Scientist: What stands out at this site is a lysine, the only charged residue among threonines, asparagines, glutamines and small or greasy side chains. Here are the chains.
Target, a PLAT domain-containing protein from Flavobacteriaceae: MKFIKQSMYYTLLCLSIVFASCNSDDDGDNGDNGDNGGGAEFVTAKVGGADFAAAQNPAVLVGATKASQGGLSILTVQGSNNDGDFINFTIVDYNGPGTYTTGDGLTNVSLIQYGELVGTTGADVWASNASTSAVGGLTPGEINVTVDADGVVEGTFMFEGYNGADMSTKNITNGEFKANLDN
Starting binder, 66 residues: MSIKEKLRELLEEFREFADPYGYNFDQFFFDFEQNIDEFENEEDMEQVYQKLKAMFEFFKKKKEKQ

Folding the sequences together gives this model.
Amino acid sequence: MKFIKQSMYYTLLCLSIVFASCNSDDDGDNGDNGDNGGGAEFVTAKVGGADFAAAQNPAVLVGATKASQGGLSILTVQGSNNDGDFINFTIVDYNGPGTYTTGDGLTNVSLIQYGELVGTTGADVWASNASTSAVGGLTPGEINVTVDADGVVEGTFMFEGYNGADMSTKNITNGEFKANLDN
Amino acid sequence: MSIKEKLRELLEEFREFADPYGYNFDQFFFDFEQNIDEFENEEDMEQVYQKLKAMFEFFKKKKEKQ
Repeated sequence: MKFIKQSMYYTLLCLSIVFASCNSDDDGDNGDNGDNGGGAEFVTAKVGGADFAAAQNPAVLVGATKASQGGLSILTVQGSNNDGDFINFTIVDYNGPGTYTTGDGLTNVSLIQYGELVGTTGADVWASNASTSAVGGLTPGEINVTVDADGVVEGTFMFEGYNGADMSTKNITNGEFKANLDN
Repeated sequence: MSIKEKLRELLEEFREFADPYGYNFDQFFFDFEQNIDEFENEEDMEQVYQKLKAMFEFFKKKKEKQ
């Protein structure tokens, strides 16, 4: 059984997942990015061989945000199902369509993760990030952004997630995403 | 102040940002704090500091819109 300090790391990134659909309602500058942009949104993958898919009903629980901070472009994409499971990634120093990595060094702060909500405030999380690069033996994450046009981002991803709470891993494979940018 | 001290302060600020709402510091930042002494040079630490600061501000603004 894991101790309280291991639960300390789950919540900040989980927040953006739990309320992804709510963000699209309060953006007063929401131009054309939420309208008929690009058809159905999705985030799908295999998690250890089992299917993961962001919910499509009763609401589509997929979101994306792109913004500049400190001269760096940042892209985040998230998807969750109705059971409290989620996948999200954040690319720091985003430069449009291309290949981005995670978990391959301490200087790469981009991250991707799979998680499962536990109780009301916690989650079990398997991540690929700068910290997990120091664990050794983990396959780095890869995010291929194939489309960034007309307020829509699309691509693929894969990673080996590490959970520091119990030192376990999960392979996330066949990742696919399509999301309307909110703004 | 040294770049190591700046990094520790940034990570603590991010942790405190999360705490008032019952949120916990994520494993990335907790384990990253333990790895601060493993950087090979100050240029790498400065680069990481700027990237983490940008990412932290990005998430702060995202939360404010919620």
The lysine is the target's Lys66. What faces that surface?

Colleague: Mostly the binder's helix 3. Its Phe58 lies against the target's Thr65, Ala67, Ile74 and Thr76, Met55 against Thr90, Val92 and Leu111, and Lys51 hydrogen-bonds to the backbone of Thr107. Every gain, loss or tie I report is a computed estimate, as are the structures; none is a measurement.

Scientist: First, Y21A + N24H. Binder Tyr21, in helix 1, touches nothing on the target; Asn24, in the following loop, makes a backbone hydrogen bond to Thr11. Is this variant predicted to improve on the starting design?

Colleague: Yes, a large predicted improvement, so both edits carry forward. The pose shifts: His24's backbone now bonds to Gln113, and its side chain meets Leu117, Gly122 and Ala123. Phe25 gains Leu111. Histidine's larger ring probably helps fill this patch, though Y21A came along and can't be ruled out.

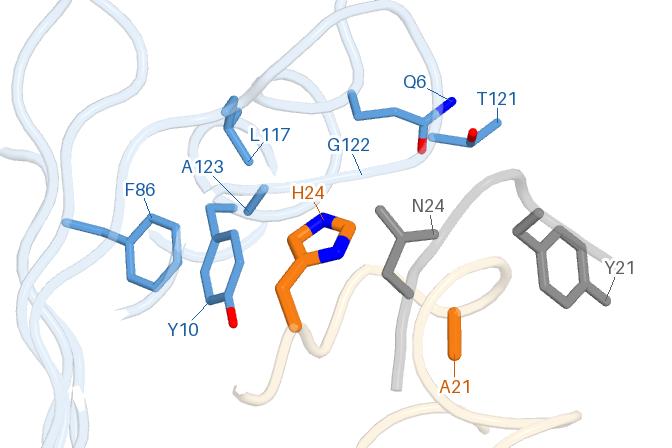
Close-up of N24H and Y21A, old side chains gray and new ones orange, with target residues Gln6, Tyr10, Phe86, Leu117, Thr121, Gly122 and Ala123 in blue. Throughout, dashed lines are the polar contacts of just the one model drawn; a bond that most other predictions lack is treated as absent in the text.

Scientist: On that incumbent, F29Y + K61Q. Phe29, in helix 2, rests on Leu111; Lys61, in helix 3, lies along Gln69. Does the pair make the binder bind better?

Colleague: No, it is predicted to bind worse. Gln61 hydrogen-bonds to Gln69, but Tyr29 has no steady contact, and neighbouring Phe28 loses Thr132 and Val135. Tyrosine's added polarity may suit Leu111 less well, but the two edits aren't separated.

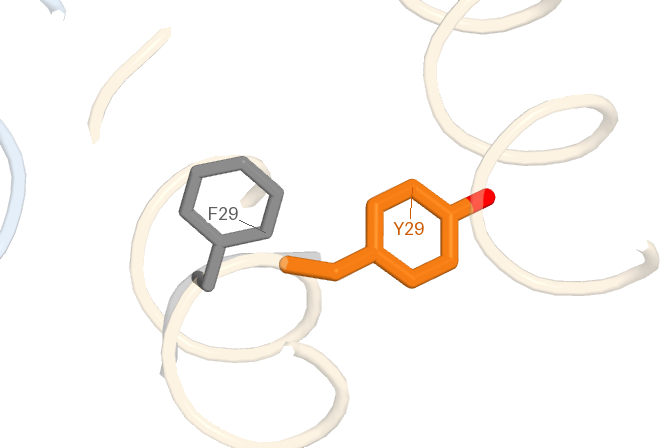
Close-up of F29Y, with no target residue close enough to be drawn.

Scientist: Next, Y23E + A54V. Tyr23, in the loop, has no steady contact; Ala54, in helix 3, touches Gln69. How well should this variant bind?

Colleague: Probably much less well than the incumbent, by prediction. Val54 actually reaches more, adding Leu72 and Ile74 to Gln69, while Glu23 touches nothing. Yet the pose moves, and His24's bond to Gln113 and Phe25's contact with Leu111 both go. The local contacts don't explain why.

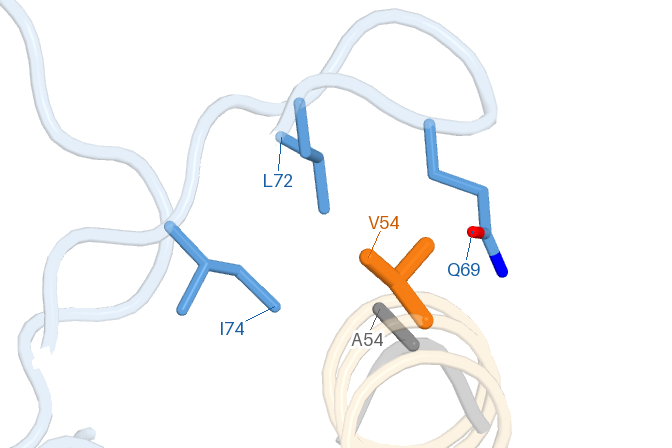
Close-up of A54V, with target residues Gln69, Leu72 and Ile74.

Scientist: What about D26E + N35S, both in helix 2? Asp26 touches Val125 and Ala127 and hydrogen-bonds to Asn129; Asn35 sits on Leu106. How does recognition fare?

Colleague: Recognition is predicted to suffer. Ser35 keeps Leu106, but Glu26 loses all its steady contacts. Glutamate has the same charge, so its extra length may be the problem. Gln27 gains a hydrogen bond to the backbone of Gly164, without rescuing the variant.

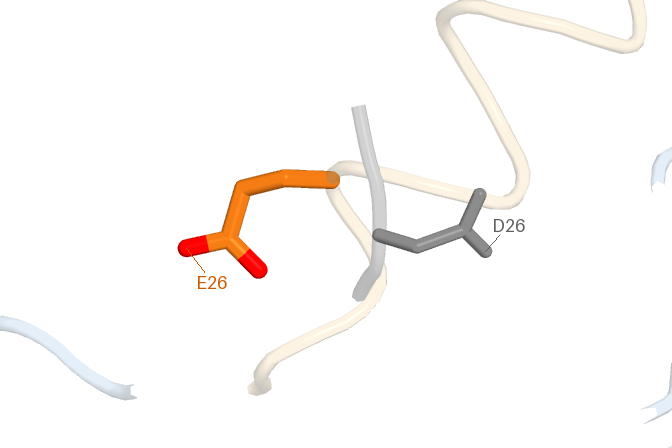
Close-up of D26E, with no target residue close enough to be drawn.

Scientist: L52I + E57D, in helix 3: keep or toss? Leu52 touches Val109, and Glu57 touches Gln69.

Colleague: Either; predicted binding is about unchanged, and the incumbent stays. Ile52 still meets Val109 and Asp57 still meets Gln69. Both swaps are conservative, which probably explains the tie.

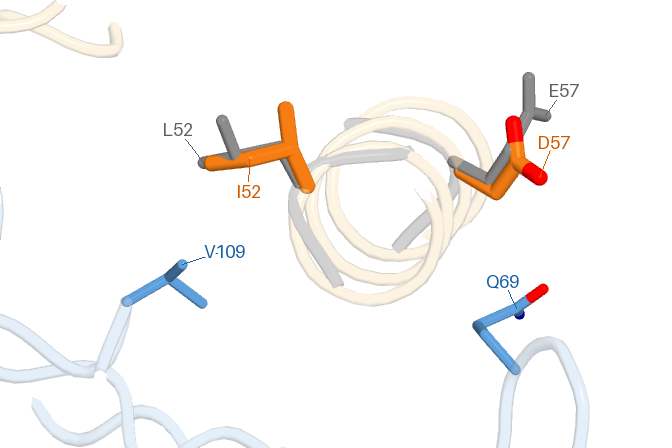
Close-up of L52I and E57D, with target residues Gln69 and Val109.

Scientist: Now F25K + F29I. Phe25, in the loop, and Phe29 both rest on Leu111. Is this variant expected to beat the running best?

Colleague: No, a predicted step backward. Lys25 has no steady contact, Ile29 turns up against Tyr9, and His24 loses its bond to Gln113. A charged lysine is likely a poor substitute for phenylalanine beside Leu111, though F29I may share the blame.

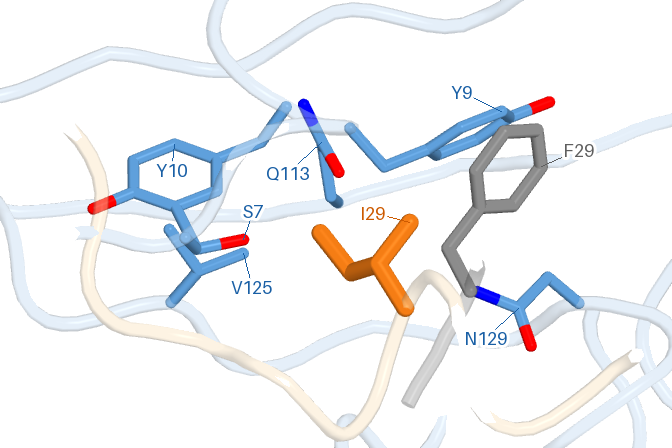
Close-up of F29I, with target residues Ser7, Tyr9, Tyr10, Gln113, Val125 and Asn129.

Scientist: Does F32Y + K63P help binding? Phe32, in helix 2, touches Leu106, Ala130 and Ser131; Lys63, in helix 3, has no steady contact.

Colleague: No, the prediction is worse binding. Tyr32 gains a hydrogen bond to the backbone of Leu106 and keeps Ala130, but Phe28 loses Ser131, Thr132 and Val135. Pro63 touches nothing; proline tends to disturb helices, so it may matter as much as the tyrosine.

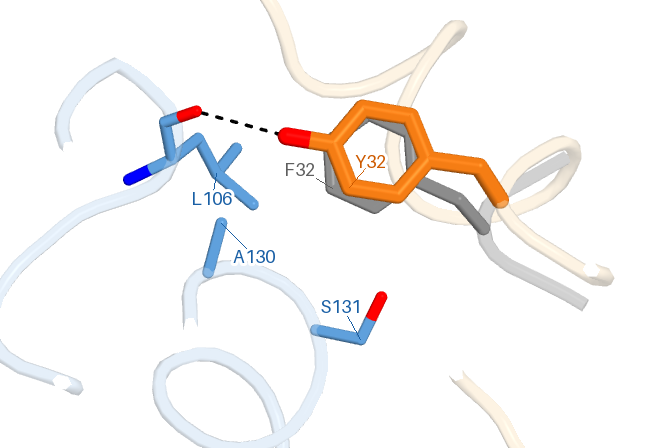
Close-up of F32Y, with target residues Leu106, Ala130 and Ser131.

Scientist: After K51D + K62Q, how well does the binder bind? Lys51 touches Val92 and Val109 and bonds to the backbone of Thr107; Lys62 lies on Thr65 and Thr76.

Colleague: Probably far less well than the incumbent, on the predictions. The modelled pose is too uncertain to read new contacts from. Aspartate is shorter and reverses the charge, so it probably can't do Lys51's job, but K62Q changed too.

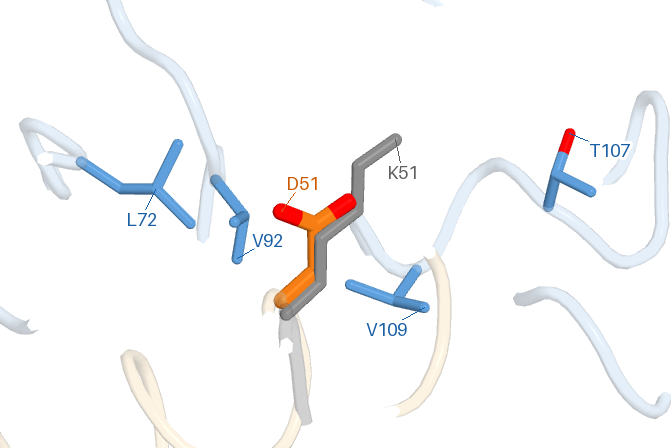
Close-up of K51D, laid onto the earlier design's pose, with target residues Leu72, Val92, Thr107 and Val109.

Scientist: Position 25 again: F25R + E57L. Phe25 rests on Leu111, Glu57 on Gln69. What happens to recognition?

Colleague: It is predicted to suffer. Arg25 only grazes Ala123, while Leu57 holds on to Gln69. His24 again loses its bond to Gln113. As with lysine, a charged side chain seems ill suited to Phe25's place.

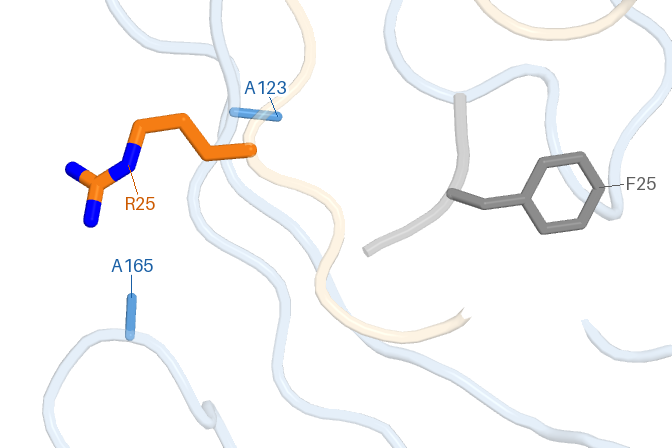
Close-up of F25R, with target residues Ala123 and Ala165.

Scientist: L52Q + E57Q: keep or toss? The old contacts are Val109 and Gln69 respectively.

Colleague: Either, since the computed binding barely differs; the incumbent stands. Gln52 still touches Val109 and Gln57 still touches Gln69. Since those contacts survive, neither spot seems to demand one particular side chain.

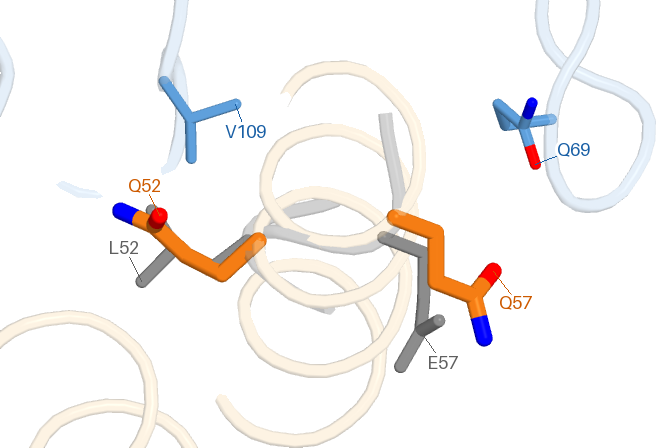
Close-up of L52Q and E57Q, with target residues Gln69 and Val109.

Scientist: Then Y23R + F25M. Tyr23 has no steady contact, and Phe25 has Leu111. Is this a predicted improvement on the incumbent?

Colleague: No, a large predicted step backward. Met25 has only marginal contact around Met8 to Thr11, Arg23 brushes Thr121, and His24 loses Gln113 and Ala123. Methionine is greasy too, so hydrophobicity alone may not be enough at 25, although Y23R clouds that reading.

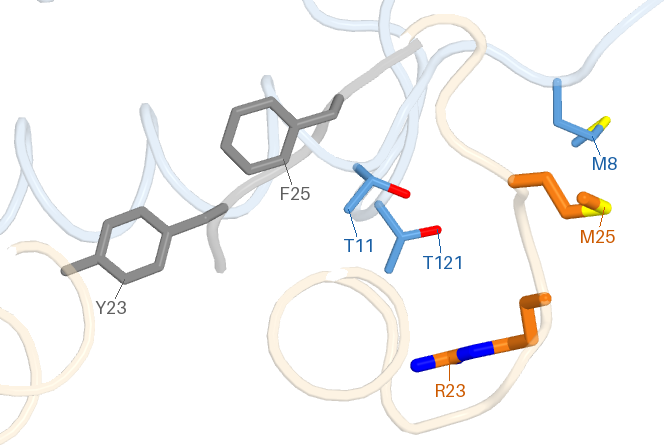
Close-up of F25M and Y23R, with target residues Met8, Thr11 and Thr121.

Scientist: F25W + F59W keeps both positions aromatic. Phe25 sits on Leu111; Phe59, in helix 3, sits on Thr90. Does the binder bind better?

Colleague: No, much worse by prediction. Trp25 finds no steady contact, Trp59 moves to Thr76, and Asp26 loses Val125 and Ala127. Tryptophan's bulk may be too much at one or both positions; the pair can't say which.

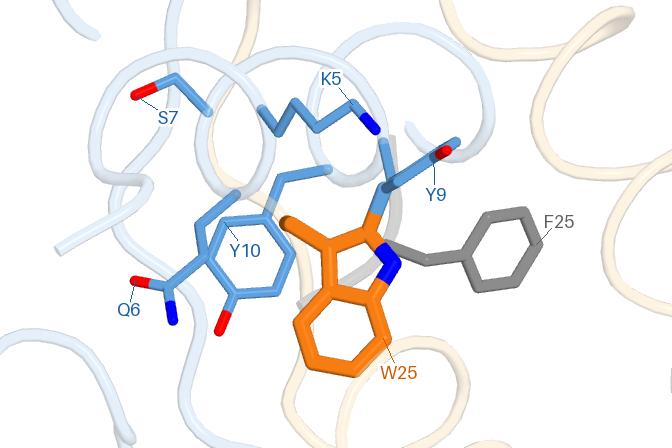
Close-up of F25W, with target residues Lys5, Gln6, Ser7, Tyr9 and Tyr10.

Scientist: How well does A21S + F28V bind? Residue 21 touches nothing. Phe28, in helix 2, makes a backbone hydrogen bond to Ser131, and its side chain meets Ser131, Thr132 and Val135.

Colleague: Probably less well than the incumbent, as modelled. Val28 touches only Asn129, and Asp26 loses Val125 and Ala127. Valine is much smaller than phenylalanine and likely covers less; Ser21 still touches nothing.

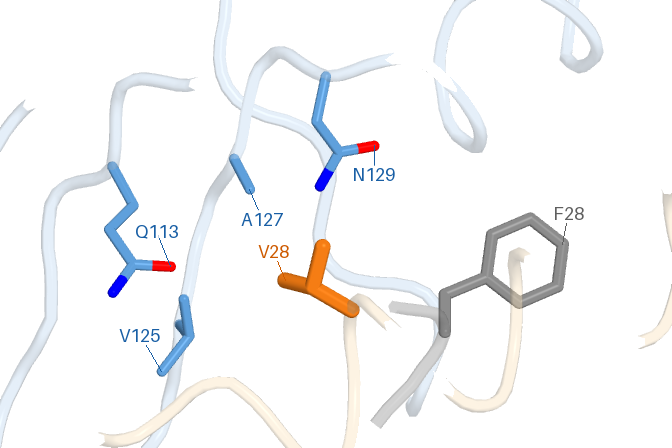
Close-up of F28V, with target residues Gln113, Val125, Ala127 and Asn129.

Scientist: Help me understand F32Q + K65R. Phe32 touches Leu106, Ala130 and Ser131; Lys65, near the chain's end, grazes Asn183.

Colleague: Recognition is predicted to improve, plainly though not hugely, so both edits join the incumbent. Gln32 makes only marginal contact with Val109, Asn129 and Ala130, and Arg65 still grazes Asn183. Elsewhere, Phe25 gains Gln113 and Gln27 bonds to the backbone of Gly164, while Asp26 loses Val125 and Ala127. That shift may matter more than residue 32's own contacts, but the cause is unresolved.

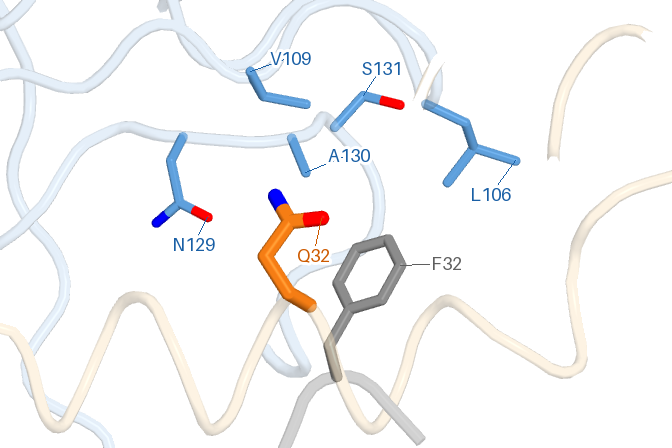
Close-up of F32Q, with target residues Leu106, Val109, Asn129, Ala130 and Ser131.

Scientist: On the updated incumbent, G22F + F25Q: keep or toss? Gly22, in the loop, touches nothing; Phe25 now meets Leu111 and Gln113.

Colleague: Toss; predicted binding falls sharply. Phe22 lands on Thr11 and Cys14, Gln25 merely grazes Ser7 and Ala123, and His24 loses Phe86, Leu117 and its bond to Gln113. Polar glutamine probably replaces Phe25 poorly, but bulk at 22 could also have moved the loop.

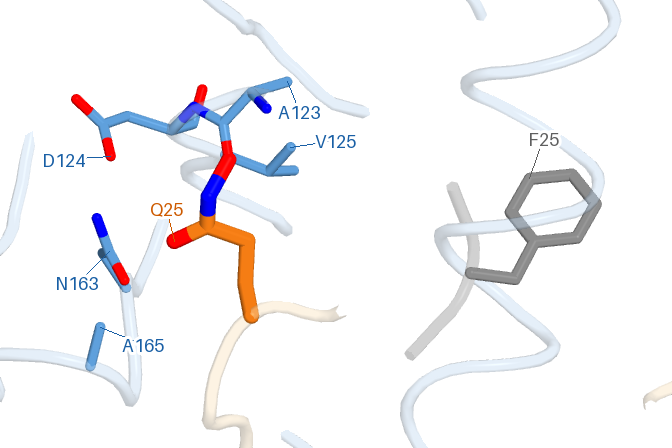
Close-up of F25Q, with target residues Ala123, Asp124, Val125, Asn163 and Ala165.

Scientist: And F28Y + M55D? Phe28 touches Leu111 and Asn129; Met55 touches Thr90 and Val92. Is it predicted to surpass the incumbent?

Colleague: No, it falls far behind in the predictions, with no pose firm enough to interpret. A charged aspartate is probably unwelcome where Met55 meets Val92, but F28Y may contribute.

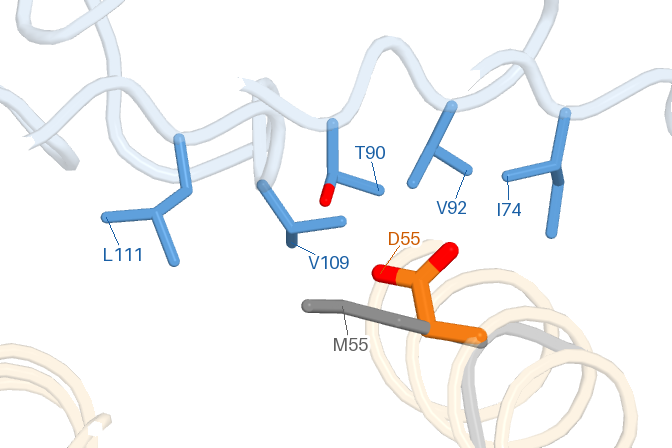
Close-up of M55D, laid onto the earlier design's pose, with target residues Ile74, Thr90, Val92, Val109 and Leu111.

Scientist: Does M55Q + Q66E do any better for binding? Met55 has the same contacts, and Gln66, at the chain's end, touches nothing.

Colleague: No, binding is again predicted to be much worse. Gln55 keeps Val92 but loses Thr90, and Gln27 loses its bond to Gly164. Glutamine is uncharged, so polarity alone may hurt here. Glu66 makes no steady contact, which puts more suspicion on residue 55 without proving it.

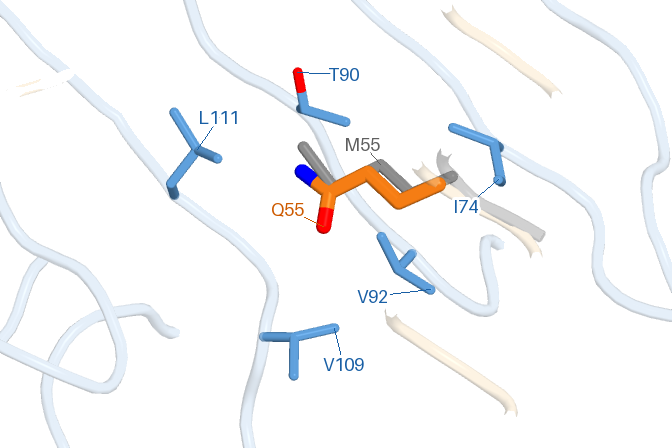
Close-up of M55Q, with target residues Ile74, Thr90, Val92, Val109 and Leu111.

Scientist: So which design stands at the end?

Colleague: The one carrying Y21A + N24H and F32Q + K65R, predicted to be far better than the start, with a confidently modelled interface.
Final binder: MSIKEKLRELLEEFREFADPAGYHFDQFFFDQEQNIDEFENEEDMEQVYQKLKAMFEFFKKKKERQ

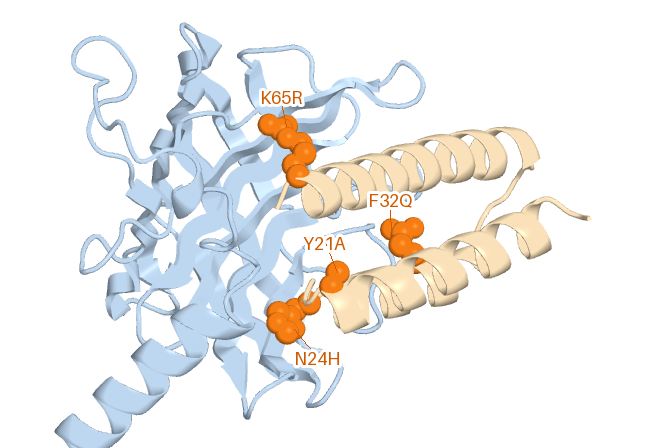
The whole final complex, target pale blue and binder pale orange, with the side chains that differ from the start as orange spheres.

Scientist: What does this target want from a binder?

Colleague: The predictions favor a greasy helix 3 with a well-placed lysine. Keep Met55 over Thr90 and Val92, since both polar replacements came with large losses, and Phe58 in its pocket of Thr65, Ala67, Ile74 and Thr76, which no edit tested. Keep Lys51 by Thr107; its one replacement, aspartate, fared badly alongside K62Q.

In the loop, favor His24 near Phe86, Leu117, Gly122 and Ala123, and phenylalanine at 25 against Leu111 and Gln113. Lysine, arginine, methionine, tryptophan and glutamine all lost there, though always with a second edit. In helix 2, phenylalanine looks safest at 28, and also at 29, with the same caveat.

There is freedom at 52 beside Val109, and at 57 beside Gln69 for aspartate or glutamine. Position 32 accepts glutamine. Avoid charge at 25 and polar side chains at 55, and be wary of changes that shift the loop: several losing variants also lose His24's bond to Gln113.